# An antibody Fv against a Beijerinckiaceae acylphosphatase

The starting design is an antibody Fv that sits across a largely helical face of its target, an acylphosphatase from Beijerinckiaceae. Every structure and binding outcome here is inferred by computation, and none is measured.

Target: MSERALHVRVTGRVQGVNYRNFTVTAARGLAVEGWVRNCEDGSVEAALRGPGQALSDLIGIMRKGPPQGQVDDLEVRSADHGAAAEPPRDAYVF

Starting design: VH: QVQLQESGPGLVKPSQTLSLTCTVSAYSINSFVSWNWIRQHPGKGLEWIGYILFNGITDYNPSLKSRVTISRDTSKNQFSLKLSSVTAADTAVYYCARRDLGKSFYSWGQGTTLTVSS VL: DIQMTQSPSSLSASVGDRVTITCRASQNIDVALAWYQQKPGKVPKPLIYSASKLQSGVPSRFSGSGSGTDFTLTISSLQPEDVATYFCHQSYPFSTTFGAGTKLELK

In silico complex, binder last:
């Protein structure tokens, strides 16, 4: 199966609203591998690896976010080598 | 084999609320999918109305959003469409459709015709 | 909203011809595109998913290509049973829009 790797940065009210667990649950349901973490600037970032449609669905779910949060923006870029690096220590891995 | 069956009134008067139900068999409404309503106007293409996800999150076509509610009844293994303030422009074949998350294609019901007429 | 522009709106071709139908997305949708065949009075039948992957049970004369904004459905050698209307649809970033369709007829 052809896989892609993406890096995602999410801004808005996305920390302290269960965003990381929300993302982990969705990623596991889609069999997308990677990690998600809170950044010091208040954003959330993730590295995602999986089939193209699964990544598209996960991004769509992440853009909606959990009910207590509010996503202002979600940026996606190619991360051909980023998903192969070790996850940050503070990341939720999936 | 997953089966989807639309049911509803067939004929609705202008300004009323259309209510359609999709009954799902051989597959749980709680499965990791999106449950969709899609319509096709006479002689025209397909128009996506909206979805309800496995976890209850909804989203709607912006052109219809103010008039649409999609809901589910897990005890009956059903999901439903309400479209308020209908006009003749809402006359169409209405389909319910399932899309497994991670897949890009729909599994379709048989469709039910709604006519909006005085 | 992501608009899908499908062309041509109609097409006539002979048995054995190579047929090409295109869809263009108003934004990058990666490979989140599917192709459908719909015959009169019938529900749409999926042909291609993830832009290029053939749905099970679909004849190998059907193929899809493209990523990003430009997508193509190809029928390598048209058969009489391929007379239908063909639609694309996108599901990125999760909302759905459909192309207007291409009506394919035999000459």
């Amino acid at each position: 199966m052809s896989e892609r790797a993406l890096h995602v940065r999410v801004t808005g009210r996305v920390q302290g609203v269960n965003y990381r667990n929300f993302t982990v649950t969705a990623a596991r349901g889609l069999a997308v591998e990677g990690w998600v973490r809170n950044c010091e600037d208040g954003s959330v970032e993730a590295a995602l690896r999986g089939p193209g449609q699964a990544l598209s669905d996960l991004i769509g779910i992440m853009r909606k976010g959990p009910p207590q949060g509010q996503v202002d923006d979600l940026e996606v870029r190619s991360a051909d080598h980023g998903a192969a690096a070790e996850p940050p220590r503070d990341a939720y891995v999936f | 084999q997953v089966q989807l069956q639309e049911s509803g009134p067939g004929l609705v008067k202008p300004s009323q609320t259309l209510s359609l139900t999709c009954t799902v068999s051989a597959y749980s409404i709680n499965s990791f999918v999106s449950w969709n309503w899609i319509r096709q106007h006479p002689g025209k293409g397909l128009e996506w109305i909206g979805y309800i996800l496995f976890n209850g999150i909804t989203d709607y076509n912006p052109s219809l959003k103010s008039r649409v509610t999609i809901s589910r009844d897990t005890s009956k293994n059903q999901f439903s469409l309400k479209l308020s303030s209908v006009t003749a422009a809402d006359t169409a074949v209405y389909y319910c459709a399932r899309r497994d998350l991670g897949k890009s294609f729909y599994s379709w019901g048989q469709g039910t015709t709604l006519t909006v007429s005085s | 909203d992501i608009q899908m522009t499908q062309s041509p709106s109609s097409l006539s071709a002979s048995v054995g011809d190579r047929v090409t139908i295109t869809c263009r997305a108003s934004q990058n949708i990666d490979v989140a595109l599917a192709w459908y065949q719909q015959k009169p009075g019938k529900v749409p039948k999926p042909l291609i998913y993830s832009a290029s992957k053939l749905q099970s049970g679909v004849p190998s004369r059907f193929s899809g290509s493209g990523s990003g904004t430009d997508f193509t459905l190809t029928i390598s050698s048209l058969q009489p049973e391929d007379v239908a209307t063909y639609f694309c649809h996108q599901s990125y970033p999760f909302s759905t829009t459909f192309g207007a369709g291409t009506k394919l007829e035999l000459k």

Binder residues are prefixed H: (heavy) or L: (light), and target residues are unprefixed. Numbering is sequential along each chain.

H:Phe32 rests against Gly29 and Leu30, and H:Ile57 against Phe22. On the helix running from Gly52 to Lys64, L:Phe94 covers Asp57 and Gly60, while L:Ser91 hydrogen-bonds to Gln53. Salt bridges join H:Arg99 to Asp57, H:Asp59 to Lys64 and L:Asp30 to Arg4. Each mutant is made from, and compared with, the incumbent, the best design so far.

## 1. L:A32S/L:P93I

L:Ala32 in CDR-L1 grazes Gln53, and L:Pro93 in CDR-L3 skims Ser56, Gly60 and Arg63. The mutant ranks higher and becomes the incumbent.

L:Ser32 hydrogen-bonds to Gln53. L:Ile93 lies against Ile59 and Arg63, and its backbone hydrogen-bonds to Ser56, plausibly because replacing proline frees an amide NH. Either mutation could supply the gain.

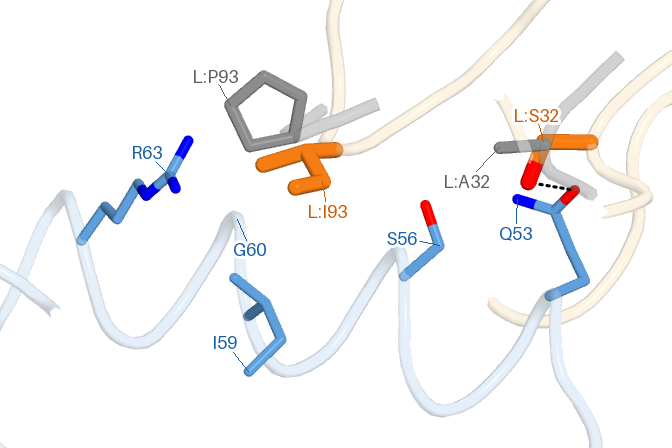
L:A32S and L:P93I near Gln53, Ser56, Ile59 and Arg63, with old side chains gray, new ones orange and target residues blue. In every panel, a dashed line is a polar contact in that particular model; only those that persist from model to model count as bonds in the text.

## 2. H:I57W/H:R99H

In the incumbent, H:Ile57 of CDR-H2 leans on Lys64, and H:Arg99 of CDR-H3 pairs with Asp57. The result is a large predicted loss, and the mutant is dropped.

It has no reliable placement on the target. Tryptophan may be too bulky, or the short, mostly neutral histidine may fail to engage Asp57.

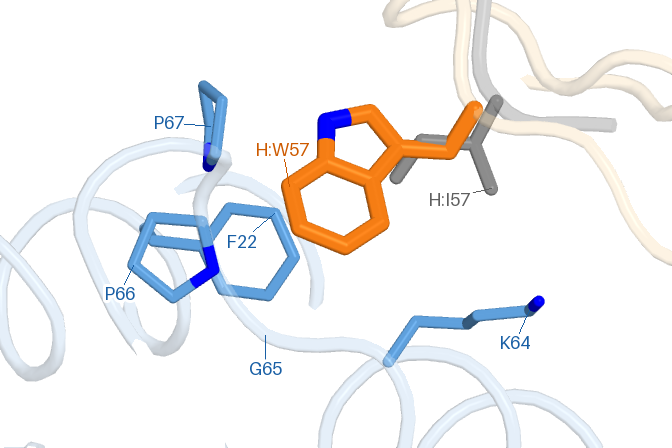
H:I57W beside Phe22, Lys64 and Pro67.

## 3. H:Y51K/H:L101E/L:D30G

H:Tyr51 brushes Lys64, H:Leu101 lightly meets Leu30, Asp57 and Ile61, and L:Asp30 pairs with Arg4. This mutant ranks far lower, so the incumbent stays.

Its binding mode is uncertain, but the charges look unfavorable: lysine arrives near Lys64, glutamate near Asp57 and hydrophobic side chains, and Arg4 loses its partner.

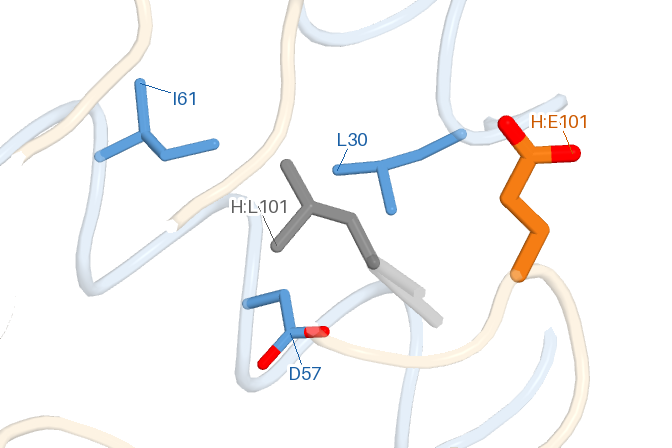
H:L101E laid onto the earlier pose, near Leu30, Asp57 and Ile61.

## 4. L:D30G/L:V31H

Both mutations fall in CDR-L1, where L:Asp30 bridges to Arg4 and L:Val31 grazes Arg4, Gly52 and Gln53. A large predicted loss rules the pair out.

No dependable complex emerges. Both mutants carrying L:D30G fare badly, suggesting that the salt bridge matters, although histidine could also crowd the start of the helix.

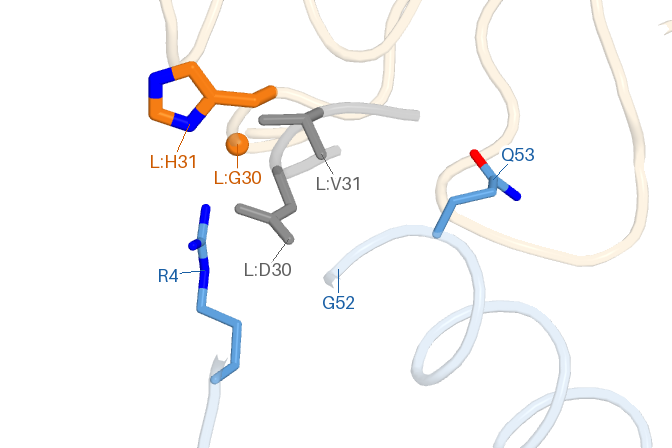
L:D30G and L:V31H laid onto the earlier pose, near Arg4, Gly52 and Gln53.

## 5. H:R99Y/H:K103Q/L:I93Q

H:Arg99 pairs with Asp57, H:Lys103 skims Gln53 and Asp57, and L:Ile93 engages Ser56, Ile59 and Arg63. The mutant ranks far below the incumbent and is discarded.

The model cannot place it with confidence. It removes two positive charges near Asp57 and puts a polar group beside Ile59, but these effects cannot be separated.

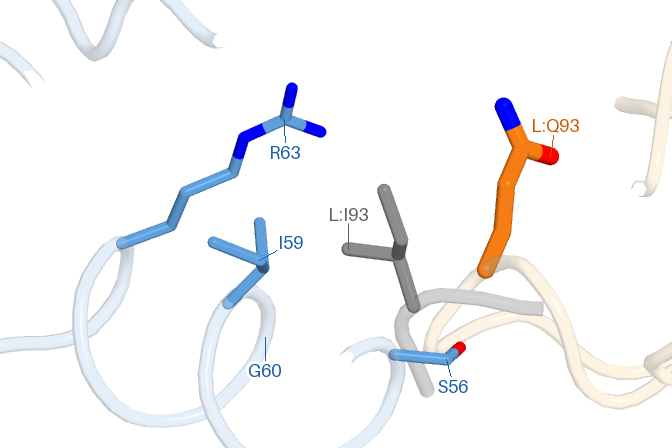
L:I93Q laid onto the earlier pose, near Ser56, Ile59 and Arg63.

## 6. H:Y51K/L:Y92N

Both tyrosines make only marginal contact, H:Tyr51 with Lys64 and L:Tyr92 with Ser56. The predicted loss is large, and the incumbent stands.

The docking becomes uncertain, which such light contacts do not explain. The rings may support the binder's loops, or the new lysine may repel Lys64.

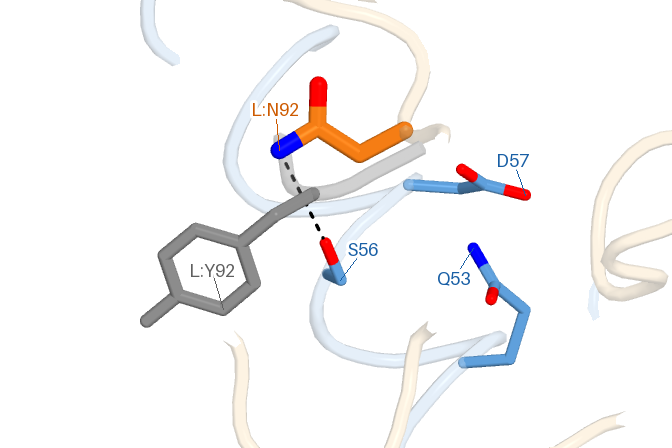
L:Y92N beside Gln53, Ser56 and Asp57.

## 7. H:G102R/L:F94I

H:Gly102 hydrogen-bonds to Asp57 through its backbone, and L:Phe94 covers Asp57, Gly60 and Ile61. The pair ranks far lower and is set aside.

No convincing pose is found. Arginine might complement Asp57 in charge, but a backbone this close to the target probably leaves it little room. The branched isoleucine may also fit poorly.

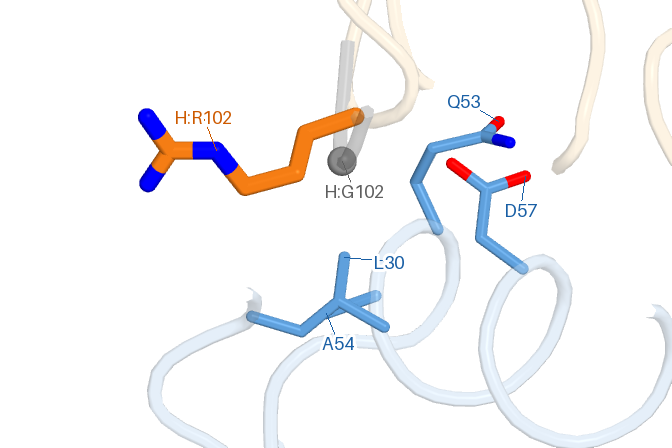
H:G102R laid onto the earlier pose, near Leu30, Gln53, Ala54 and Asp57.

## 8. H:D59E/L:S91P

H:Asp59 forms a salt bridge with Lys64, and L:Ser91 hydrogen-bonds to Gln53. The mutant ranks lower, leaving the incumbent in place.

H:Glu59 keeps the bridge, and L:Pro91 bonds to Gln53 through its backbone. L:Ile93 gains contact with Gly60 and L:Phe94 with Arg63, but the hydrogen bonds from L:Ser32 to Gln53 and L:Ile93 to Ser56 disappear, as does H:Ser104's contact with Gln53. Proline may be reshaping CDR-L3.

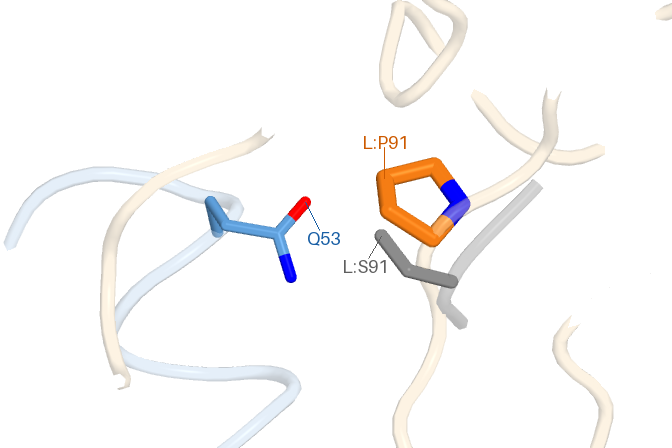
L:S91P beside Gln53.

## 9. H:F32Y/H:I57N/H:F105S

H:Phe32 in CDR-H1 lies against Ala26, Gly29 and Leu30, H:Ile57 meets Lys64, and H:Phe105 has no consistent target contact. A large predicted loss follows, and nothing is kept.

The Fv has no well-defined position. All three mutations add polarity, which could weaken nonpolar contacts or, at H:105, the binder's own packing.

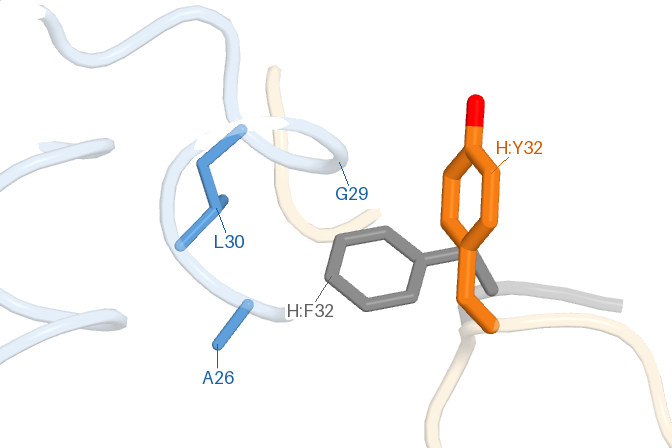
H:F32Y laid onto the earlier pose, near Ala26, Gly29 and Leu30.

## 10. H:F32I/L:F94L

Two rings become aliphatic: H:Phe32, against Ala26, Gly29 and Leu30, and L:Phe94, over Asp57, Gly60 and Ile61. This is a predicted gain, and the mutant takes over as incumbent.

H:Ile32 retains Gly29 and Leu30, while L:Leu94 keeps the ring's partners. H:Phe54 now reaches Ile61, and H:Leu101 settles against Asp57 and Ile61. Trimming bulk may let neighboring residues sit closer.

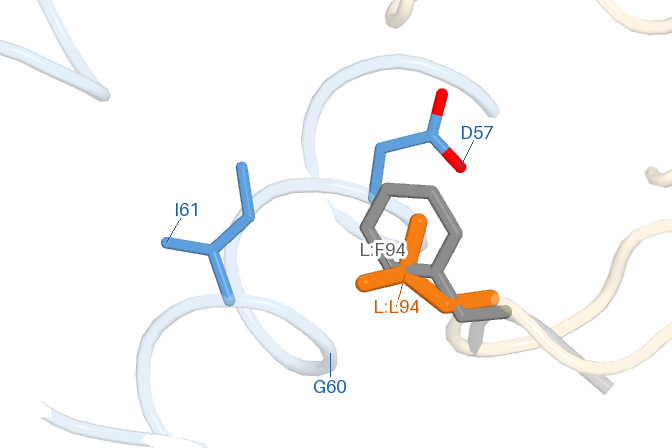
L:F94L beside Asp57, Gly60 and Ile61.

## 11. H:I32L/H:R99K/L:S32Y

H:Ile32 contacts Gly29 and Leu30, H:Arg99 pairs with Asp57, and L:Ser32 hydrogen-bonds to Gln53. The combination ranks lower and is not retained.

H:Leu32 and H:Lys99 preserve their predecessors' contacts. L:Tyr32 trades the Gln53 hydrogen bond for bonds to Arg4 and the Gly52 backbone, and lies against Gly52, Gln53 and Ser56. These richer contacts leave the loss unexplained.

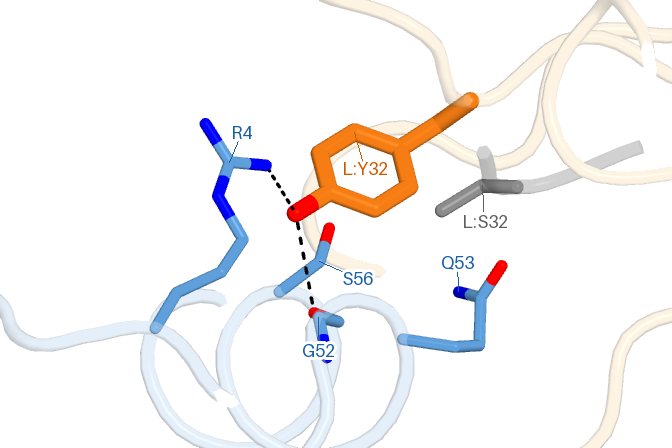
L:S32Y beside Arg4, Gly52, Gln53 and Ser56.

## 12. H:N55V/H:G102V

H:Asn55 grazes Phe22, and the H:Gly102 backbone bonds to Asp57. The incumbent survives, as this mutant ranks far lower.

Its placement is unreliable. Both replacements of H:Gly102 accompany large losses, suggesting a need for glycine's small size or backbone freedom, though neither is tested alone.

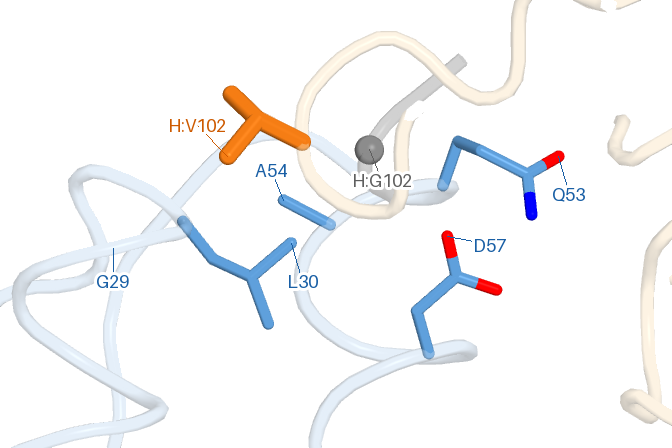
H:G102V laid onto the earlier pose, near Leu30, Gln53, Ala54 and Asp57.

## 13. H:R99Y/L:V31P/L:L94F

H:Arg99 bridges to Asp57, L:Val31 brushes Arg4 and Gln53, and L:Leu94 covers Asp57, Gly60 and Ile61. The predicted gain is large, making this the incumbent.

H:Tyr99 rests against Asp57 and hydrogen-bonds to it and Gln53, apparently compensating for the salt bridge. L:Pro31 fits against Gly52 and Gln53, and the restored L:Phe94 keeps the same partners. New contacts join H:Ile32 to Thr25, H:Leu53 to Ile61 and H:Phe54 to Phe22. Meanwhile H:Phe54 leaves Ile61, H:Leu101 leaves Asp57, and L:Ser91 loses a backbone bond to Gln53.

H:R99Y also appears in mutant 5, so that loss probably reflects its companions or context.

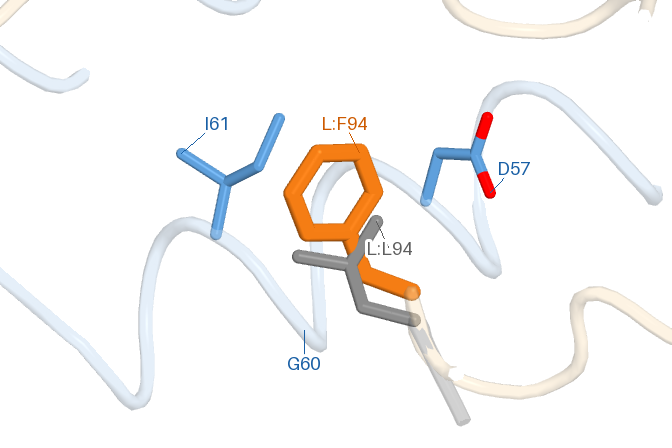
L:L94F beside Asp57, Gly60 and Ile61.

## 14. H:D59E/L:F94Y

H:Asp59 both touches and pairs with Lys64, while L:Phe94 spans Asp57, Gly60 and Ile61. The mutant ranks far lower and goes no further.

H:Glu59 keeps the salt bridge but loses the close packing, and L:Tyr94 retains the ring's contacts. A longer acid or an awkwardly buried hydroxyl may be costly, but the contacts hardly explain so large a drop.

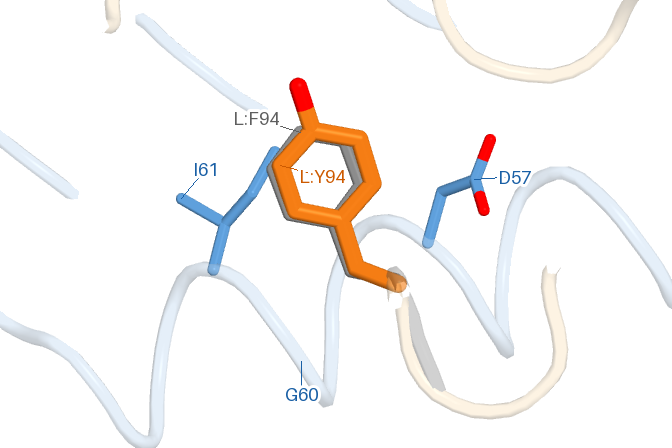
L:F94Y beside Asp57, Gly60 and Ile61.

## 15. H:D59Q/L:F94Q

Glutamine replaces both H:Asp59, the partner of Lys64, and L:Phe94, over Asp57, Gly60 and Ile61. With a large predicted loss, the mutant is rejected.

H:Gln59 only grazes Lys64, and H:Phe54 loses Phe22. L:Gln94 still meets Gly60 and Ile61 and hydrogen-bonds to Asp57, which seems poor compensation for a salt bridge and a hydrophobic ring.

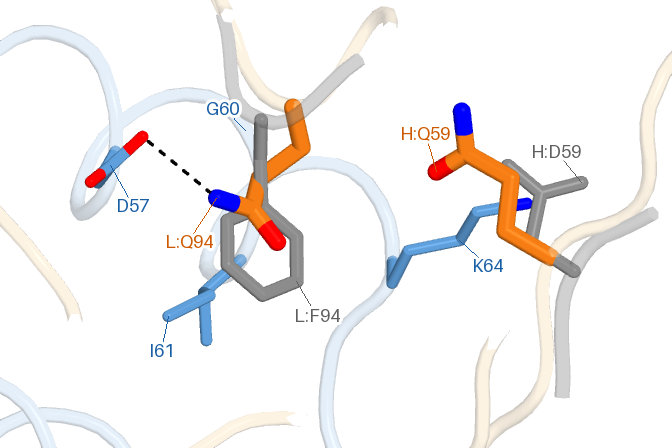
H:D59Q and L:F94Q beside Asp57, Gly60, Ile61 and Lys64.

## 16. H:Y99S/L:S50T

H:Tyr99 hydrogen-bonds to Gln53 and Asp57, and L:Ser50 in CDR-L2 bonds to Gln53 through backbone and side chain. The mutant falls far lower in rank, and the incumbent holds.

No trustworthy pose remains. Serine probably lacks tyrosine's reach, and threonine's methyl group may disturb the bonding around Gln53.

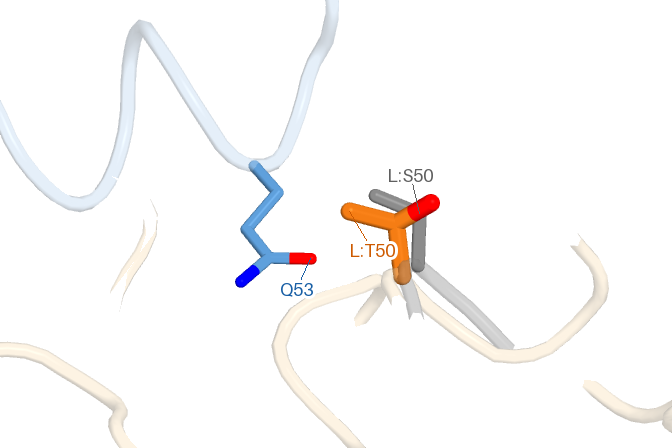
L:S50T laid onto the earlier pose, near Gln53.

## What this target wants

Mutant 13 is the best design, ranking far higher than the start with a confidently predicted interface. It carries H:F32I/H:R99Y/L:V31P/L:A32S/L:P93I.

Final design: VH: QVQLQESGPGLVKPSQTLSLTCTVSAYSINSIVSWNWIRQHPGKGLEWIGYILFNGITDYNPSLKSRVTISRDTSKNQFSLKLSSVTAADTAVYYCARYDLGKSFYSWGQGTTLTVSS VL: DIQMTQSPSSLSASVGDRVTITCRASQNIDPSLAWYQQKPGKVPKPLIYSASKLQSGVPSRFSGSGSGTDFTLTISSLQPEDVATYFCHQSYIFSTTFGAGTKLELK

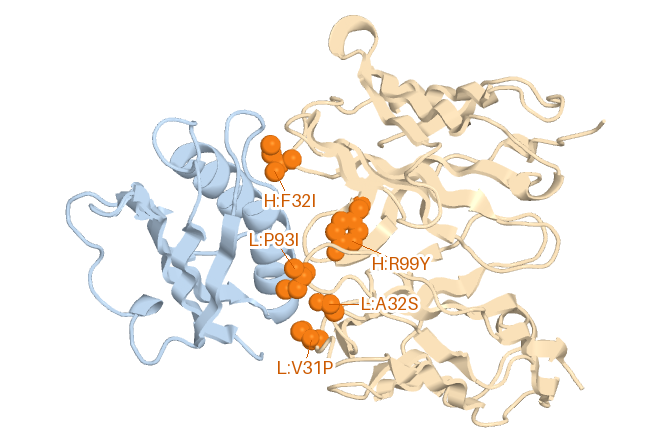
The final complex, with the target pale blue, the binder pale orange and side chains that differ from the start as orange spheres.

Because mutations come in groups, each position's preference is an inference. The predictions favor a hydrogen-bond network around Gln53 and Asp57, built from H:Tyr99, L:Ser50, L:Ser91 and the backbones of H:Gly102 and H:Lys103. At the edges, they favor aspartates at H:59 and L:30, facing Lys64 and Arg4.

Elsewhere they favor nonpolar side chains: H:Ile32 and H:Phe54 on the helix bearing Phe22 and Gly29, H:Leu53 and H:Leu101 at Ile61, H:Ile57 at Lys64 and Pro67, L:Pro31 at Gly52, and L:Ile93 at Ile59. Phenylalanine or leucine at L:94 suits the surface over Gly60.

The changes to avoid, on these predictions, are adding a side chain at H:102, altering either aspartate, placing like charges near Lys64 or Asp57, and making the nonpolar contacts polar.